The target is an anti-sigma factor antagonist from Solirubrobacter.

Target sequence: MKPPVFEIESREADGTVLLALSGELDLAGAPELDAALSSVREAGKGLTIDLSELDFIDSSGLGVLVRFHNAAGTAGYEYSVIAGPPPVHRAFVLSGLDQALPFAARS

Starting minibinder sequence: SFLLAVFALKFLLPTMKEAVEYMSEKGWSAEAQRAFALRKYKLTKDHIENSIDHSEENKKALIALLNEIYKSVLETVDELERQ

The predicted pose of the binder on its target:
């Protein structure tokens, strides 16, 4: 059985940070993600948010991503998102964020 | 606000159902699916109960909705187990 602990793993190559999310992104994990996203943006590094190992997301997690997206747009900061498995991606579809956020061309 | 909390709860239902369906597809037991559902239920219930933004009447309404969501998710787990 897979443990439900939300984790952010950071990897960096060529000035781009990959933030790989795993576990369940909810009320408990949202502040950690907010802090991690802010830190990478403030460092001025490229960013890819990798949801491929994420098991669950709710409105708390989506809210963090929306706020980050709005701040990135205001700052002219470009980033990309790797989509998660079907239940995770469905949350973006249900909220309309699948059209708004910069999902990389992958399936 | 209360309306935003209602929308967040209504969003929770389909995301939890899809999560247990995916767990079932990946071979996770019904017991693991129920443990997941209980974990989300408890986290959300604690958040509602400890909120300073809602009246006691509104907390009661939100918890009633959460209870119905939890019941519906468990019914989905039962249905998947019978397949």

All structures and outcomes here are computed predictions, plausible but unverified by measurement.

Q: How is the favourability of binding affected by leucine in place of the binder's Lys40?

A: It is predicted to go down sharply. Lys40, in the second helix, rests against the target's Glu24 and Phe56 and forms salt bridges with Glu24 and Asp26. The variant has no reliable pose. Leucine can cover an aromatic ring but cannot pair with acids, so the lost charge is the likely cause.

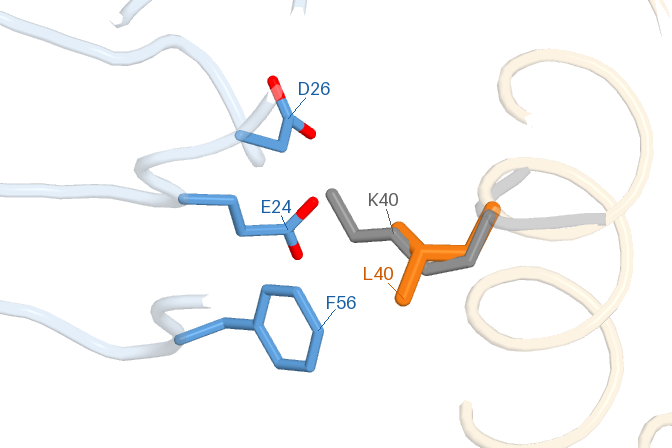
Leucine (orange) in place of Lys40 (gray), laid onto the earlier pose beside the target's Glu24, Asp26 and Phe56 (blue). The close-ups each come from a single predicted structure, whose polar contacts are dashed; the description keeps to bonds found in a majority of the models.

Q: In what direction, if any, would glutamate in place of Pro14, together with valine in place of Phe36, move binding?

A: Far downward, the model predicts. Pro14, in the first helix, touches the target's Leu94, while Phe36, in the second, lies against its Glu24 and Phe56. No dependable pose emerges. A charge beside leucine or the loss of a broad ring could each be costly, and this design cannot separate them.

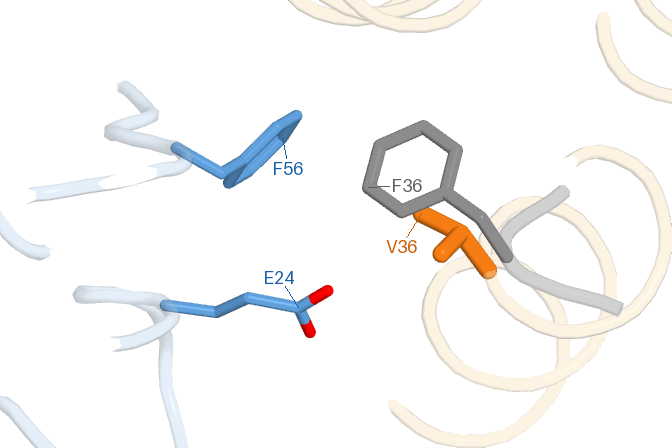
Valine in place of Phe36, with the target's Glu24 and Phe56.

Q: Is valine in place of the binder's Ala8 harmful or helpful?

A: Harmful to predicted binding, apparently. Ala8, in the first helix, only grazes the target's Ser59, and the variant cannot be placed with confidence. So light a contact explains little, though branched valine may crowd the spot or suit the helix less well.

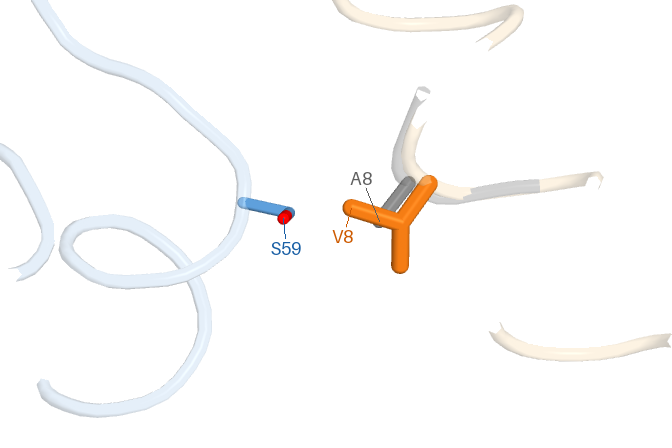
Valine in place of Ala8, with the target's Ser59.

Q: What is the expected effect of leucine in place of Ala19 along with lysine in place of Arg39?

A: They are expected to diminish binding greatly. Ala19, in the first helix, brushes the target's Phe56 and Pro87, and Arg39, in the second, forms a salt bridge with its Glu24. The variant's pose is uncertain. Leucine may be too bulky, or lysine may miss arginine's reach and hydrogen bonding, but neither can be blamed alone.

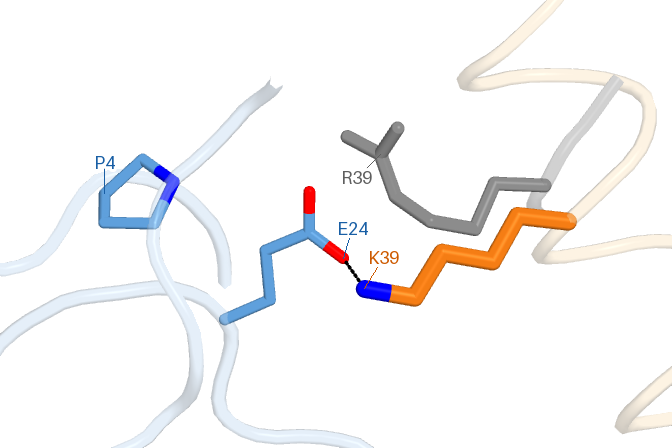
Lysine in place of Arg39, with the target's Pro4 and Glu24.

Q: Is the variant with valine in place of Glu18 a weaker or stronger partner for the target?

A: Apparently neither, as modelled. Glu18, in the first helix, lies against the target's Pro87 and Arg90 and forms a salt bridge with the latter. Valine keeps both contacts without the bridge, suggesting that this charge pair is dispensable. Elsewhere, the binder's Leu43 gains contact with the target's Ala28, and its Tyr22 loses Pro85. The starting sequence remains the working design.

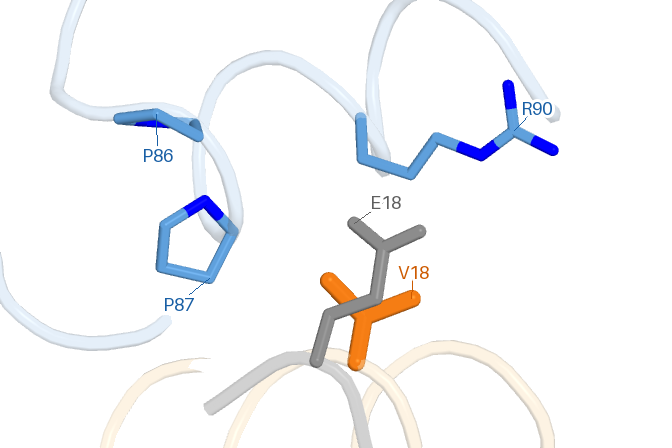
Valine in place of Glu18, with the target's Pro86, Pro87 and Arg90.

Q: How is binding affected by alanine in place of the binder's Leu43?

A: It goes down, by prediction. Leu43 extends from the second helix to the target's Asp26, and with alanine the model finds no convincing pose. A lone methyl group probably covers too little of that target loop.

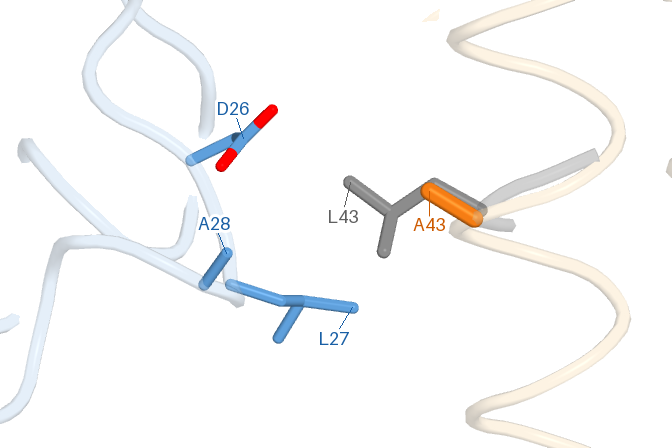
Alanine in place of Leu43, with the target's Asp26, Leu27 and Ala28.

Q: Which way, if any, would tyrosine in place of the binder's Phe36 move binding?

A: Steeply downward, in the model. Phenylalanine sits against the target's Glu24 and Phe56, whereas the tyrosine variant has no trustworthy pose. Only a hydroxyl is added, which suggests a snug site with little room for an extra polar group. Such a close fit could also be spoiled by the smaller valine tried earlier.

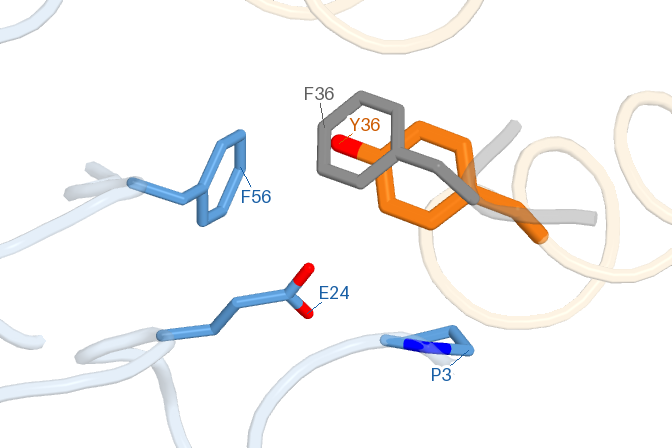
Tyrosine in place of Phe36, with the target's Pro3, Glu24 and Phe56.

Q: Is methionine in place of the binder's Arg39 harmful or helpful?

A: Very harmful to computed binding, apparently. Methionine is long and flexible but neutral, so it cannot reproduce the salt bridge to the target's Glu24, and no reliable pose remains. Arginine's charged, hydrogen-bonding tip seems to matter more than length alone.

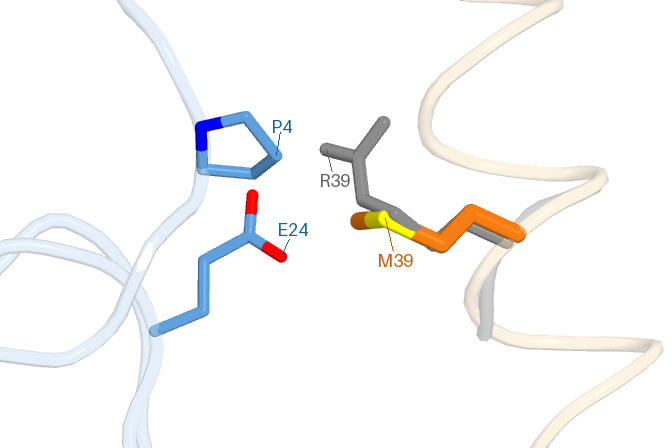
Methionine in place of Arg39, laid onto the earlier pose beside the target's Pro4 and Glu24.

Q: Briefly, what should we expect from aspartate in place of Glu18 combined with valine in place of Leu43?

A: They are expected to have essentially no effect on binding. Asp18, though shorter, keeps the contacts with the target's Pro87 and Arg90, salt bridge included. Val43 exchanges leucine's firm contact with Asp26 for light touches on the target's Asp26, Leu27 and Ala28, perhaps retaining enough bulk where alanine does not. Neither replacement is carried forward.

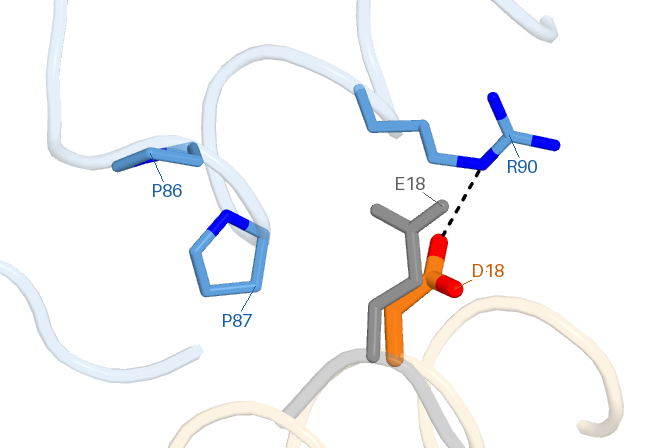
Aspartate in place of Glu18, with the target's Pro86, Pro87 and Arg90.

Q: Does isoleucine in place of Pro14 make the binder a weaker or stronger partner?

A: Much stronger, it appears from the prediction. Isoleucine actually touches the target's Leu94 more lightly than proline does, but the neighbouring binder residue, Thr15, now settles against the target's Phe56. Proline lacks a backbone amide hydrogen and tends to distort helices, so removing it may let the first helix sit better. This becomes the working design.

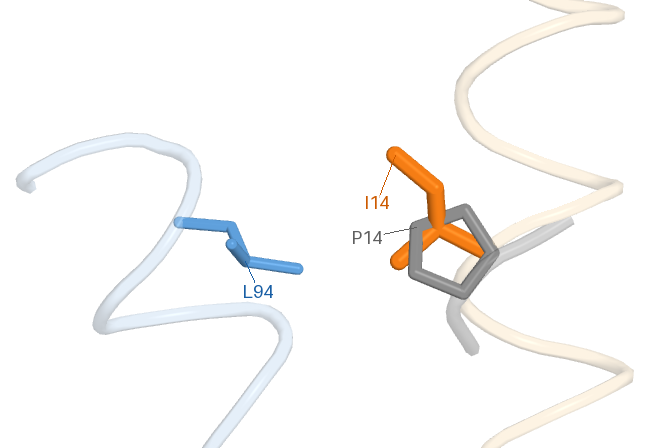
Isoleucine in place of Pro14, with the target's Leu94.

Q: How is the favourability of binding affected by glutamate in place of the binder's Thr15?

A: The model says it goes down. Glutamate keeps threonine's contact with the target's Phe56 and adds Ala91, while the binder's Arg39 shifts from the target's Pro4 to Pro3. The added contact probably fails to repay the cost of putting a charge against nonpolar residues, near the target's acidic Asp58. Thr15 stays.

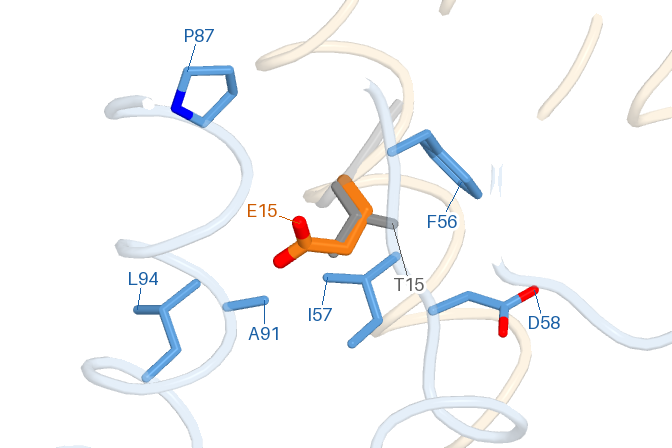
Glutamate in place of Thr15, with target residues including Phe56, Asp58 and Ala91.

Q: In what direction, if any, would tyrosine in place of the binder's Arg39 move binding?

A: Far downward, as computed. In the working design, arginine rests on the target's Pro4 and pairs with Glu24, but with tyrosine the pose becomes uncertain. A ring might suit proline, yet like methionine it offers the acid no positive charge, which again points to the salt bridge.

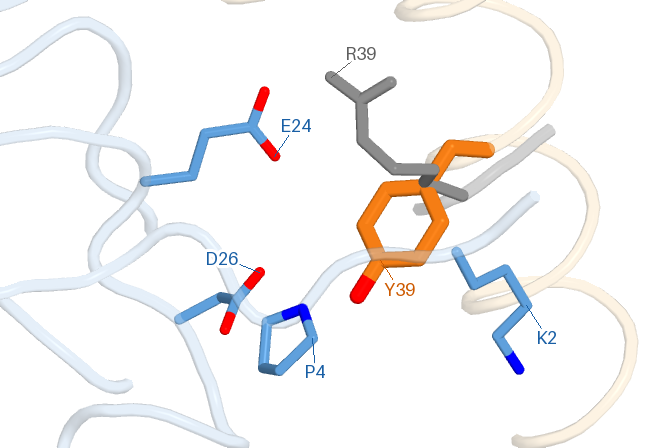
Tyrosine in place of Arg39, with the target's Lys2, Pro4, Glu24 and Asp26.

Q: Is aspartate in place of the binder's Ala64 harmful or helpful?

A: Neither, apparently, for predicted binding. This position in the third helix makes no lasting contact with the target as either residue, so the new charge presumably has nothing there to attract or repel. The working design keeps alanine.

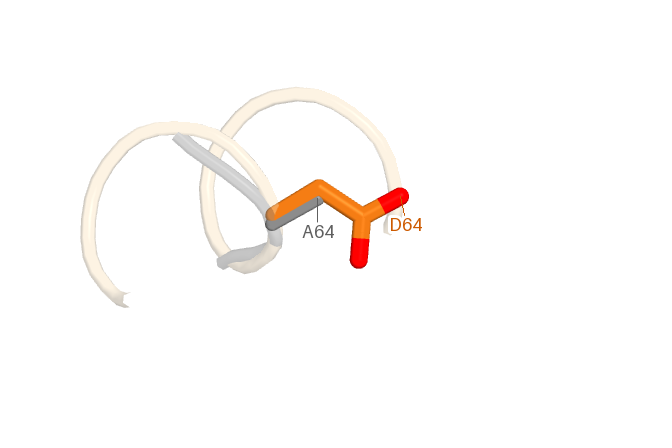
Aspartate in place of Ala64, with no target residue near enough to draw.

Q: What is the expected effect of aspartate in place of Glu18 together with glutamate in place of Trp28?

A: They are expected to enhance binding. Asp18 preserves the contact with the target's Pro87 and the salt bridge to Arg90. Trp28, in a binder loop, leans on the target's Met1, whereas Glu28 has no persistent partner. The contacts do not explain the gain, and since neither replacement is tested alone, neither can take the credit. Both enter the working design.

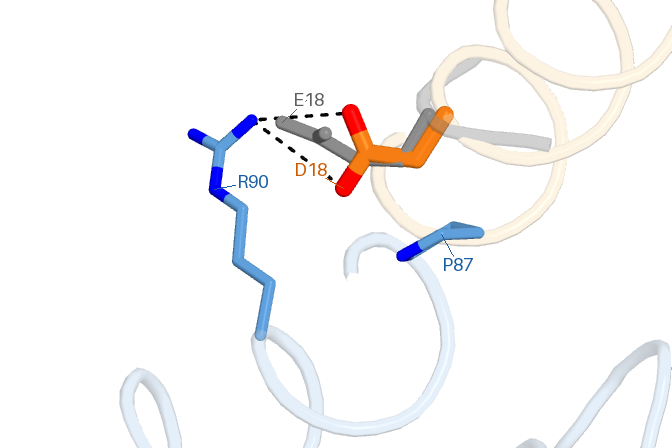
Aspartate in place of Glu18, with the target's Pro87 and Arg90.

Q: Is the variant with tyrosine in place of Asp18 and glutamate in place of Lys40 a weaker or stronger partner?

A: Far weaker, it appears from the model, which gives no dependable pose. Tyr18 cannot form the salt bridge to the target's Arg90, and Glu40 brings a negative charge to where lysine pairs with the target's Glu24 and Asp26. The earlier single replacements make position 40 the likelier culprit, though tyrosine's bulk may contribute. Neither is kept.

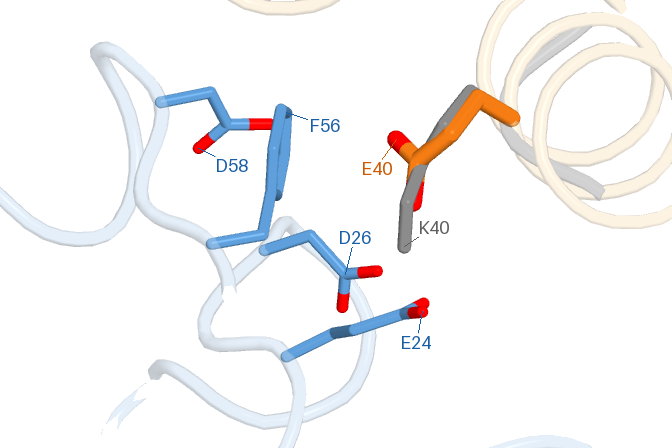
Glutamate in place of Lys40, laid onto the earlier pose beside the target's Glu24, Asp26, Phe56 and Asp58.

Q: How is binding affected by valine in place of the binder's Thr15?

A: It is predicted to go up. Valine holds the contact with the target's Phe56 and adds one with Asp58. It has nearly threonine's shape, with a methyl where the hydroxyl was. Together with the glutamate result, this suggests that the spot prefers a compact, nonpolar side chain. Val15 joins the working design.

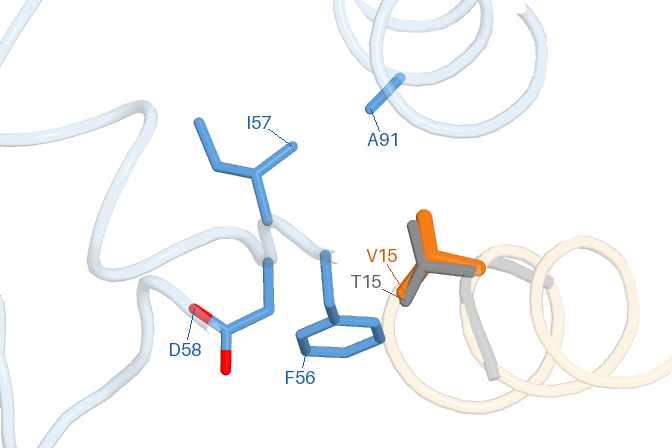
Valine in place of Thr15, with the target's Phe56, Ile57, Asp58 and Ala91.

The best design overall carries Ile14, Val15, Asp18 and Glu28. It has a confidently modelled interface and is predicted to bind far better than the starting design.

Final sequence: SFLLAVFALKFLLIVMKDAVEYMSEKGESAEAQRAFALRKYKLTKDHIENSIDHSEENKKALIALLNEIYKSVLETVDELERQ

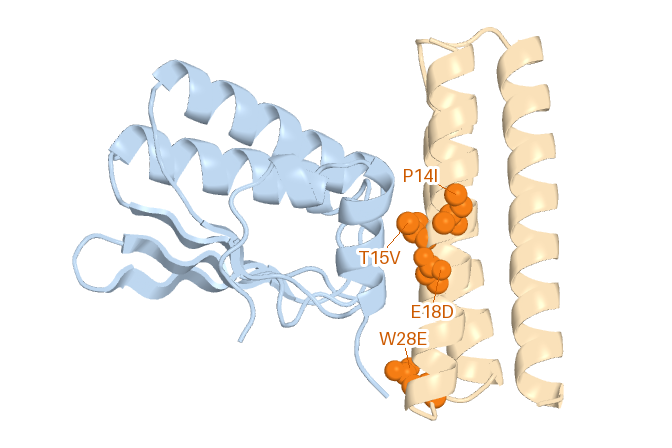
The final complex, with the target pale blue, the binder pale orange and side chains that differ from the start as orange spheres.

For this target, the predictions favor positive charge facing Glu24 and Asp26, supplied by the binder's Arg39 and Lys40. They also favor nonpolar cover for the target's Phe56, from the binder's Val15, Met16 and Phe36. Position 14 does much better with isoleucine than proline, and position 43 seems to need more bulk than alanine beside the target's Asp26, Leu27 and Ala28. Position 18, facing the target's Arg90, accepts either acid or valine, and the contact from Trp28 appears unnecessary.

Other binder residues contribute contacts but are untested. Phe11 lies against the target's Asp58, Ser59, Leu62, Ala91 and Leu94, Tyr22 against its Pro85, Pro86 and Pro87, and His47 against its Leu27. On the binder, the predictions argue against losing the positive charge at 39 or 40, adding a hydroxyl to Phe36, placing an acid at 15 or enlarging Ala8 to valine.